# Mutating a minibinder against a NUDIX hydrolase

Our target was a NUDIX hydrolase from a Clostridiales bacterium.

Target sequence: MAEFRWVDAPVPAGMKITQVYAVTLDRDGRVMLRVEKTPDGRTRYSLAGGRPEPFDSGMEDTCRRELLEEVNTEIETPVYIGYQQVDKEDGTPAYAQIRMAALIRKIGIKKPDPDNGRIYDRLMVSAERAAELLDWGDVGTAQVMKARDIICQNYGIRDTGKPEEWV

Starting minibinder: MSKVNLTPEQEKKVLSILSEFVDQELGDDDFFDFMEKEAKKLAKESGADEKELFSVLFDYYKKNFR

Here is the predicted structure of the unmutated complex.
Amino acid sequence: MAEFRWVDAPVPAGMKITQVYAVTLDRDGRVMLRVEKTPDGRTRYSLAGGRPEPFDSGMEDTCRRELLEEVNTEIETPVYIGYQQVDKEDGTPAYAQIRMAALIRKIGIKKPDPDNGRIYDRLMVSAERAAELLDWGDVGTAQVMKARDIICQNYGIRDTGKPEEWV
Amino acid sequence: MSKVNLTPEQEKKVLSILSEFVDQELGDDDFFDFMEKEAKKLAKESGADEKELFSVLFDYYKKNFR
Repeated sequence: MAEFRWVDAPVPAGMKITQVYAVTLDRDGRVMLRVEKTPDGRTRYSLAGGRPEPFDSGMEDTCRRELLEEVNTEIETPVYIGYQQVDKEDGTPAYAQIRMAALIRKIGIKKPDPDNGRIYDRLMVSAERAAELLDWGDVGTAQVMKARDIICQNYGIRDTGKPEEWV
Repeated sequence: MSKVNLTPEQEKKVLSILSEFVDQELGDDDFFDFMEKEAKKLAKESGADEKELFSVLFDYYKKNFR
């Protein structure tokens, strides 16, 4: 089975980038989670993001496009925060799943993702609750908190304690 | 595939599906579509309940993809 690890550094030259995901925050310091109900009746929480396309002009472009497609959300300039390295058992070269952070500029109305027709729910929660709901353990907590810290510092945002909200 | 308490053969099949997910370099954004398709395929092959098979795949994914 493959091994996954969080790398708090630039992607090494030549390593393949397979996905870009974003931790996005509002001006109250809450994080947006993409939400879907699974066939077995459970709720799945995730970050918006996906595979770079040939017409994307870089990871920022991929990030903006995926946020619009999946959650109809406009963001300020996203910031690179690190990557998840995936090491396959067979010794093939590792690949990177990028993590970015961004301030939300505008949350549009829910609409179908043009790629799959799904309408995702969007939940605004505290960074701490987002880490819990993603359920990736300490690695996920580190990613969410780094994103929160960078964006809040860059924009002068404080956690206002605003309750969670479906948007 | 059967419901609860996978046989060694059933567990090997589930793990092979997770290995294929990695071999295709899929990510968390691909999870739902991939596992729904695999659960449907397993249900057709085995006669087991598709929702239960999805639940098994989801549990194994969460355990192995951190």

All the structures here were modeled, and the effects on binding are estimates from those models that no experiment has tested.

## D29L/F32L

The first mutant, D29L/F32L, was predicted to lose affinity. In the binder's second helix, D29 had hydrogen-bonded to target Y21; leucine still packed there, but without the hydrogen bonds. At binder position 32, leucine kept target E36, T38 and P39 within reach but lost R118. The missing bonds were a plausible cost, although we could not separate the two mutations. We kept the starting design.

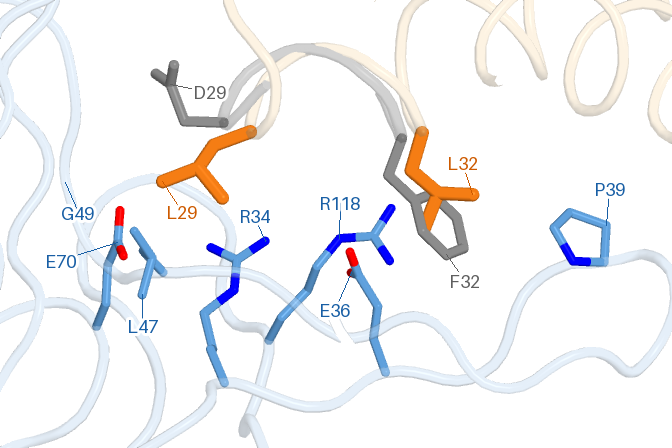
D29L/F32L near target R34, E36, P39, G49 and R118, with old side chains in gray, new ones in orange and target residues in blue. Only one of the repeated predictions is pictured each time, with dashes for its possible hydrogen bonds; only those that persist from model to model count as bonds in the text.

## E25V/F58Y

According to the prediction, E25V/F58Y bound far worse than the starting design. Binder E25, in the loop after the first helix, had formed salt bridges with target K16 and K88, while binder F58, in the third helix, had rested against target T38, R42 and R44. The mutant could not be placed reliably on the target, so we had no new contacts to explain the loss.

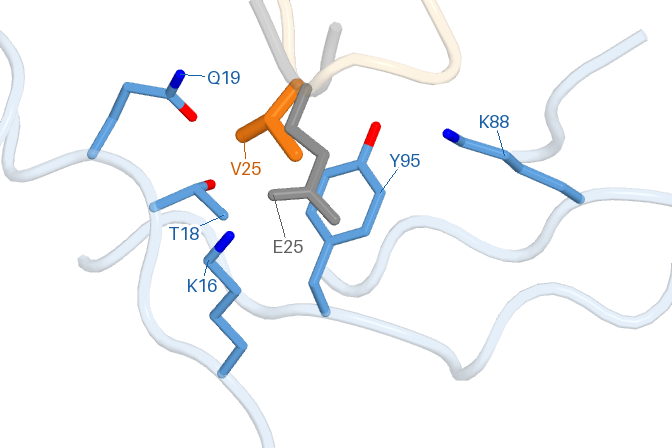
E25V with target K16, T18, Q19, K88 and Y95.

## F54R/F58Y

In the F54R/F58Y mutant, the binder's modeled hold was much weaker. These third-helix phenylalanines had both touched target T38, and neither replacement did. Binder R54 retained target P39, and binder Y58 retained target R42 and R44. Adding charge and polarity may have spoiled a nonpolar patch, though we could not assign the damage to either mutation alone.

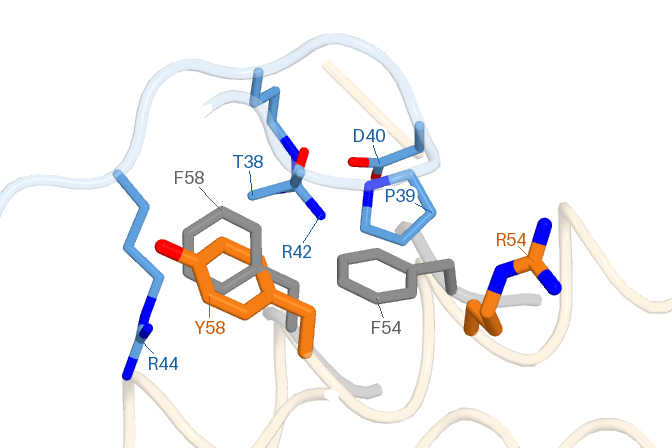
F54R/F58Y with target T38, P39, D40, R42 and R44.

## L26G

Next came L26G, and its predicted effect on binding was unfavorable. This binder loop leucine had only grazed the target. Glycine made a backbone hydrogen bond to target Q97, and binder Q24 gained one to target R51, but binder D29 lost its packing against target G49. Perhaps glycine made the loop too flexible for the new bonds to pay off.

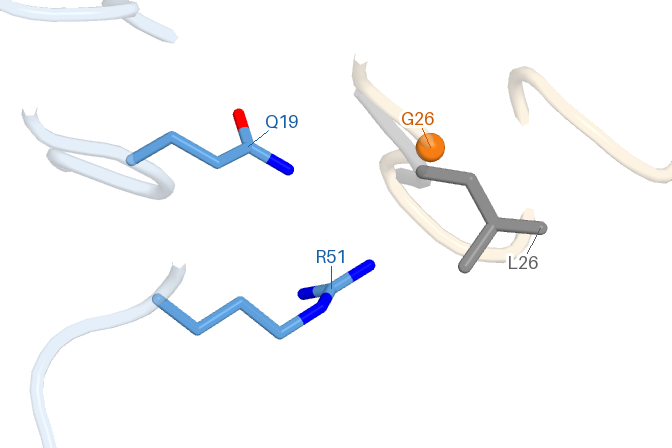
L26G beside target Q19 and R51.

## S19K

For predicted binding, S19K was neutral. Serine in the binder's first helix had made only glancing contact with target M1, and lysine did the same. The position apparently lay too near the edge of the interface for the added length and charge to matter, and we stayed with the starting design.

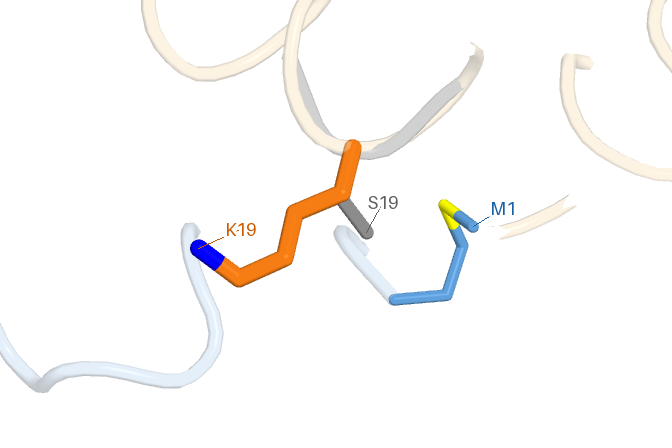
S19K beside target M1.

## G27L/D28F

G27L/D28F seemed to hurt computed binding badly. Binder D28, at the start of the second helix, had made a salt bridge with target R44 and backbone hydrogen bonds to target Y21 and R44; the preceding G27 had scarcely met the target. The model found no trustworthy placement for this mutant. Removing the charge or crowding the turn could each have been responsible.

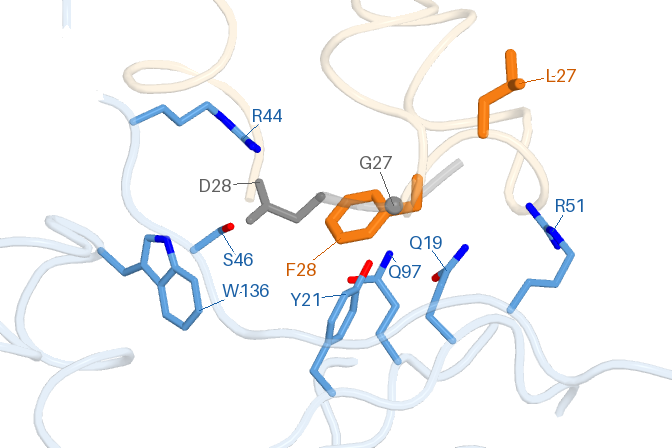
G27L/D28F laid onto the earlier design's pose, with target Q19, Y21, R44 and Q97.

## D29I/F31Y

The D29I/F31Y mutant suffered a large loss of predicted affinity. Isoleucine removed the carboxylate that binder D29 had offered to target Y21, and tyrosine added a hydroxyl to binder F31, which had leaned on target R44. Again the binding pose was uncertain. Suspicion fell on position 29, now altered in two weaker mutants, but neither had changed it alone.

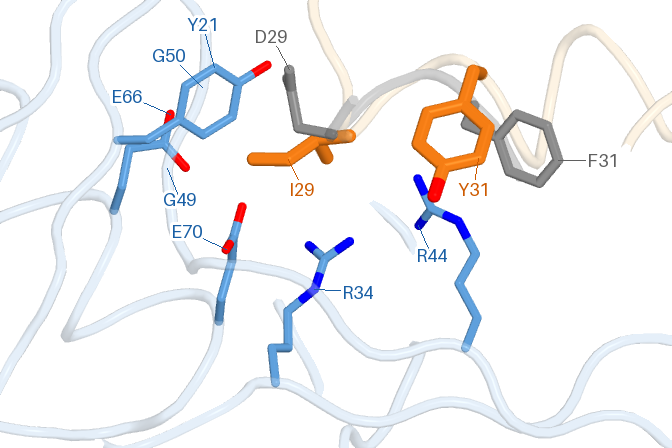
D29I/F31Y superposed on the earlier design's pose, with target Y21, R44, G49 and G50.

## E25Q

By the prediction, E25Q bound about as well as the starting design. Glutamine preserved the packing on target K16, T18 and Y95 and the backbone hydrogen bonds to target Q19 and R51. The salt bridges gave way to a hydrogen bond with target K16, while binder D23 paired with target K88. The charge at position 25 therefore looked dispensable, but we did not carry the mutation forward.

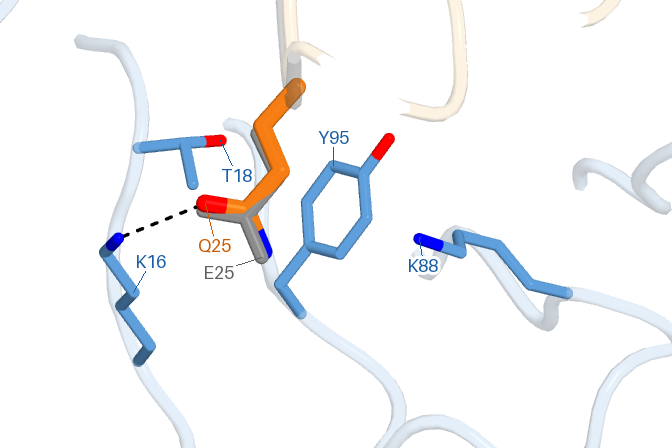
E25Q with target K16, T18, K88 and Y95.

## L26V/D30F

With L26V/D30F, the binder's computed grip was far weaker. Both original residues had touched the target only lightly; valine still did, and phenylalanine found no steady partner. Nearby, binder D28 lost its backbone hydrogen bond and packing with target Y21, and binder D29 gained a salt bridge with target R34 but approached the like-charged target E36. The pair may thus have acted by displacing its neighbors.

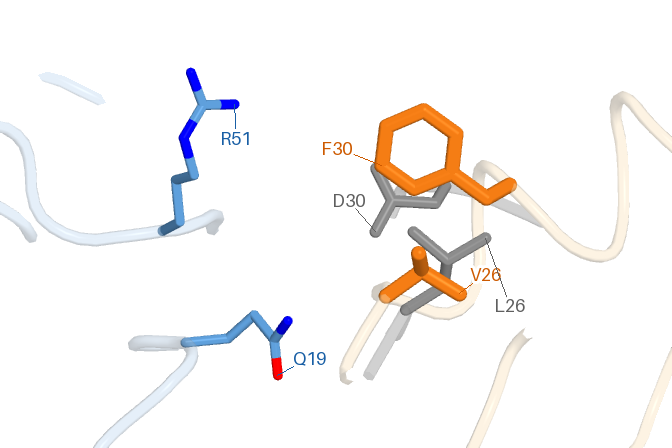
L26V/D30F beside target Q19 and R51.

## L26G/F65L

For L26G/F65L, the predicted effect was unfavorable. G26 again bonded through its backbone to target Q97, and binder D29 again lost target G49. Near the binder's C-terminus, L65 kept the phenylalanine's contacts with target M1 and F4 and added A2. Since L26G alone had also fared worse, the glycine could have accounted for this result.

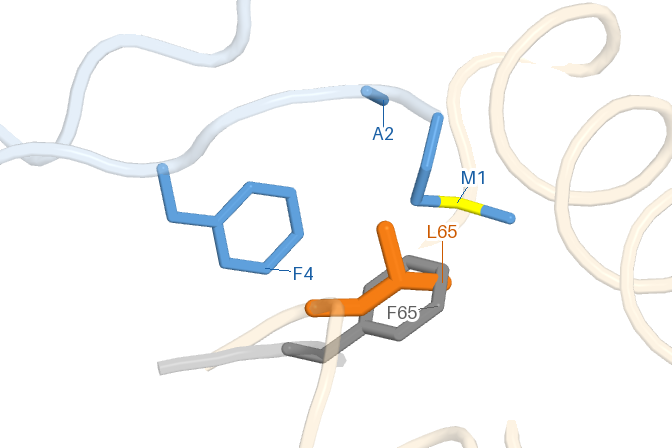
F65L with target M1, A2 and F4.

## L18N

As far as modeled binding went, L18N was neutral. Leucine in the binder's first helix had packed against target M1, which asparagine merely brushed. Other contacts shifted, perhaps in compensation: binder Y61 reached target F4 and binder N64 bonded to the backbone of target A2, although some salt bridges disappeared. The starting sequence remained the best design so far.

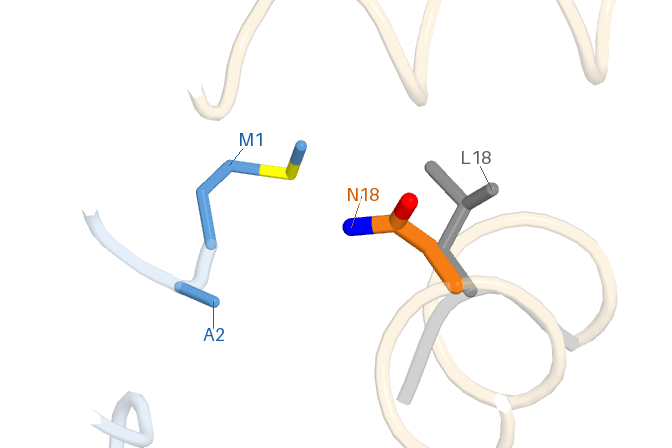
L18N beside target M1 and A2.

## V22L/F65L

V22L/F65L seemed to help predicted binding, and it became the best design so far. In the binder's first helix, V22 had touched target A2 and K88; the longer leucine touched M1 and A2. Binder L65 retained target M1 and F4, and target K88 switched its salt bridge from binder E25 to D23. The leucines may have fitted the target's nonpolar N-terminus better, though neither was tested alone. We carried both forward.

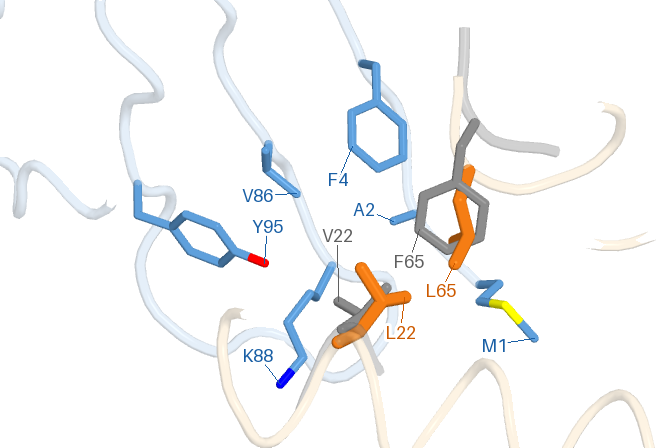
V22L/F65L with target M1, A2, F4 and K88.

## D30Q

On this new background, the D30Q mutant was predicted to keep its affinity. In the best design so far, binder D30 formed a salt bridge with target R51, whereas glutamine only skimmed target Q19 and R51. The bridge apparently contributed little, as often happens when water competes for the charges. We kept the aspartate.

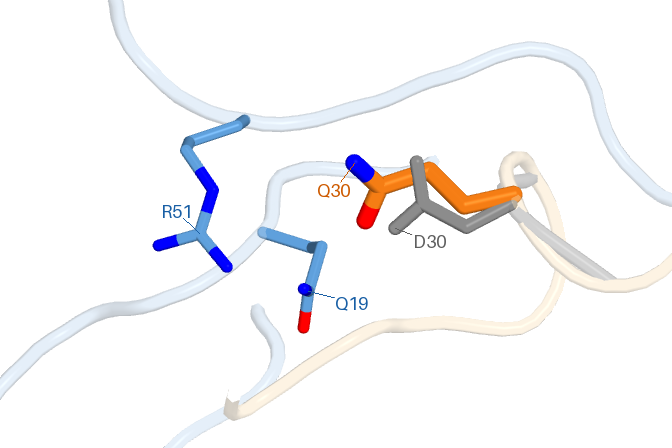
D30Q beside target Q19 and R51.

## L26G on the V22L/F65L background

According to the model, adding L26G gave worse binding than the best design so far. Leucine and glycine both made only faint target contacts here, but binder D29 once more came away from target G49. That recurring loss suggested that L26 helped to position the loop and the start of the second helix.

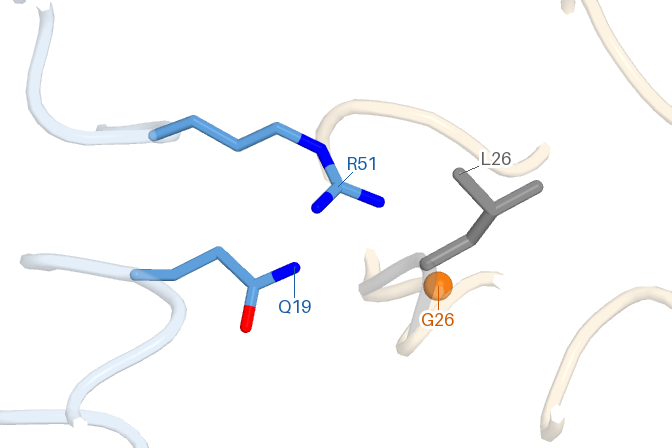
L26G with target Q19 and R51.

## D29W

In the D29W mutant, the binder's expected hold was much weaker. Tryptophan made backbone hydrogen bonds to target Y21 and R34 and lay against target Y21, S46, L47 and L134. However, it gave up aspartate's side-chain hydrogen bond to Y21 and its fit against target G49 and G50. This single mutation supported what the paired ones had suggested: the site preferred a small polar group to hydrophobic bulk.

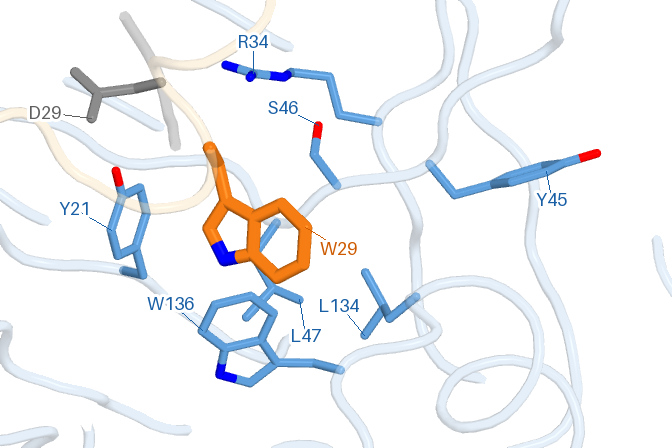
D29W with target Y21, R34, S46, L47 and L134.

## F54I

Then came F54I, with a strongly unfavorable effect on computed binding. The binder's phenylalanine had spanned target T38 and P39, but isoleucine reached only P39, and binder D29 lost its backbone hydrogen bond to target Y21. Arginine at position 54 had also missed target T38. Hydrophobicity alone was apparently insufficient, and the ring's shape and reach probably mattered.

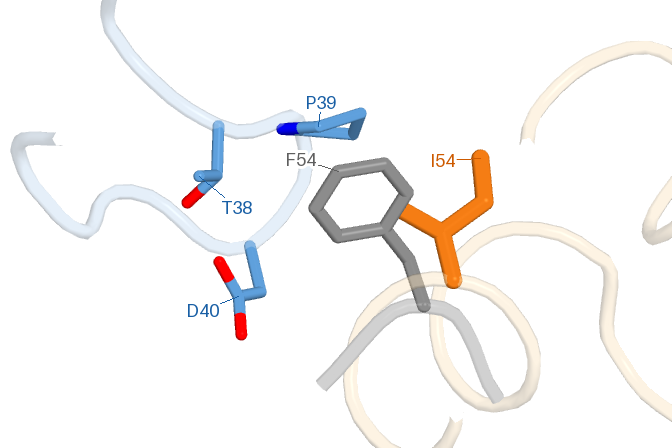
F54I with target T38, P39 and D40.

## L18R

For predicted binding, L18R was highly detrimental. Arginine still touched target M1 and even added a salt bridge with target E89, but binder L15 and L22 both lost their packing on M1. Asparagine had been tolerated here in the starting design, so the trouble may have been a long, charged side chain disturbing the leucines now gathered around that methionine.

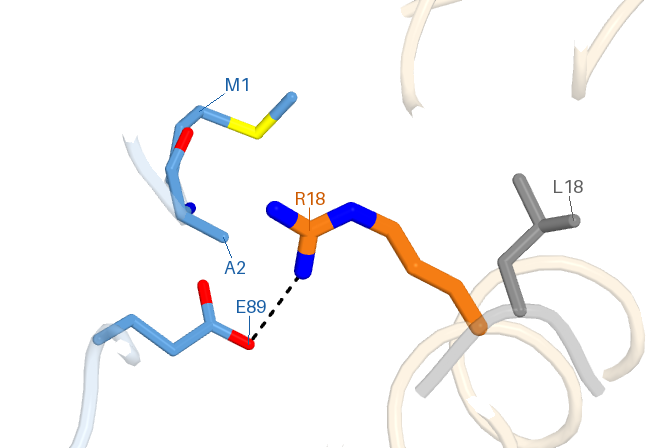
L18R with target M1, A2 and E89.

## L22F/L65F

L22F/L65F appeared to hurt binding in the model. Binder F22 exchanged target M1 for F4 while keeping A2, and the restored binder F65 exchanged target M1 for W136 while keeping F4. Binder N64 gained contacts with the target's N-terminus, but not enough to compensate. Two rings may have been too bulky for this patch, and we kept the leucines.

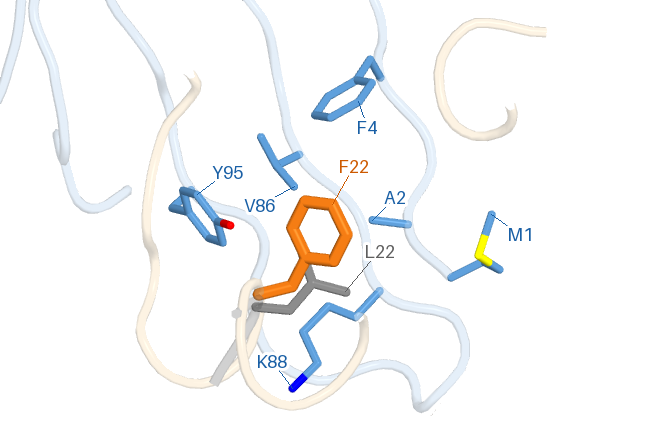
L22F with target M1, A2, F4 and K88.

## F32T

The F32T mutant was predicted to gain affinity, and we kept it. Phenylalanine in the binder's second helix had spread across target E36, T38, P39 and R118. Threonine touched only target E36, but hydrogen-bonded to it. Binder D33 also gained a hydrogen bond to target N116, and the binder's own E36 settled against target P39. A small hydroxyl group probably suited the target's carboxylate better than a ring did, offering a bond that the earlier leucine could not.

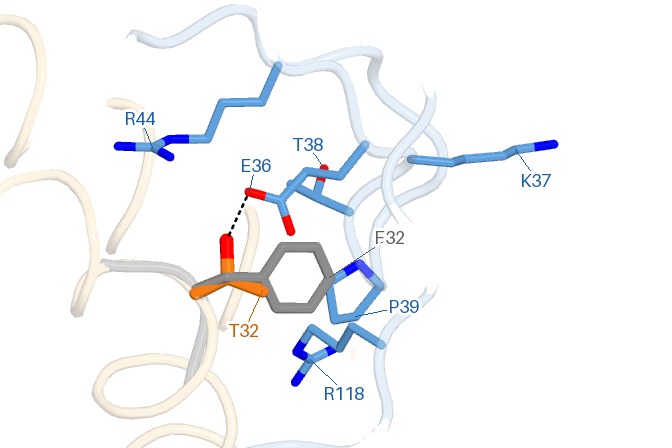
F32T with target E36, T38, P39 and R118.

## V22L/F32T/F65L and what the target wants

The best design overall was V22L/F32T/F65L, which had a confidently modeled interface and was predicted to bind better than the start.

Final sequence: MSKVNLTPEQEKKVLSILSEFLDQELGDDDFTDFMEKEAKKLAKESGADEKELFSVLFDYYKKNLR

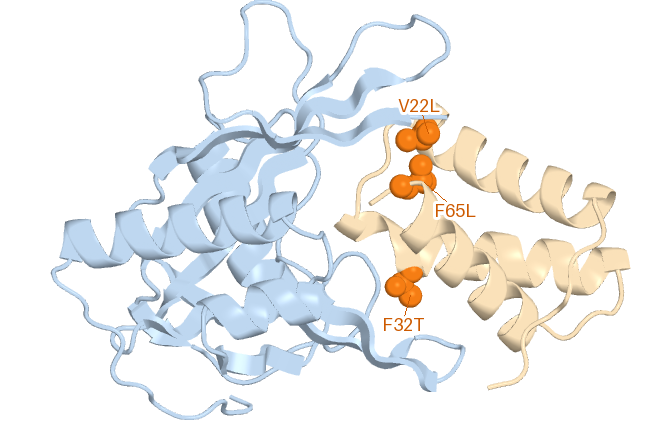
The whole final complex, with the target in pale blue, the binder in pale orange and the side chains changed by V22L/F32T/F65L as orange spheres.

So what did the predictions favor? Around target M1, A2 and F4, they favored medium-sized nonpolar side chains, with leucines at binder positions 22 and 65 succeeding as a pair alongside L15 and L18. Beside target E36, they favored a small hydrogen-bond donor, threonine, at binder position 32. Over target T38 and P39, they favored the aromatic ring of binder F54. Binder F58, S55 and D59 met target R42 nearby, though their individual contributions were not tested.

In the middle of the interface, the favored designs kept binder D28 against target R44 and Y21, binder D29 against target Y21, G49 and G50, and leucine at binder position 26, despite its slight direct contact. Binder position 25 accepted glutamate or glutamine, and positions 19 and 30 tolerated the polar replacements tried.

The predictions argued against hydrophobic bulk at binder position 29, glycine at 26, arginine at 18, phenylalanines at both 22 and 65, and loss of the ring at 54. They also cautioned against chasing a new salt bridge or hydrogen bond at the expense of the packing around it.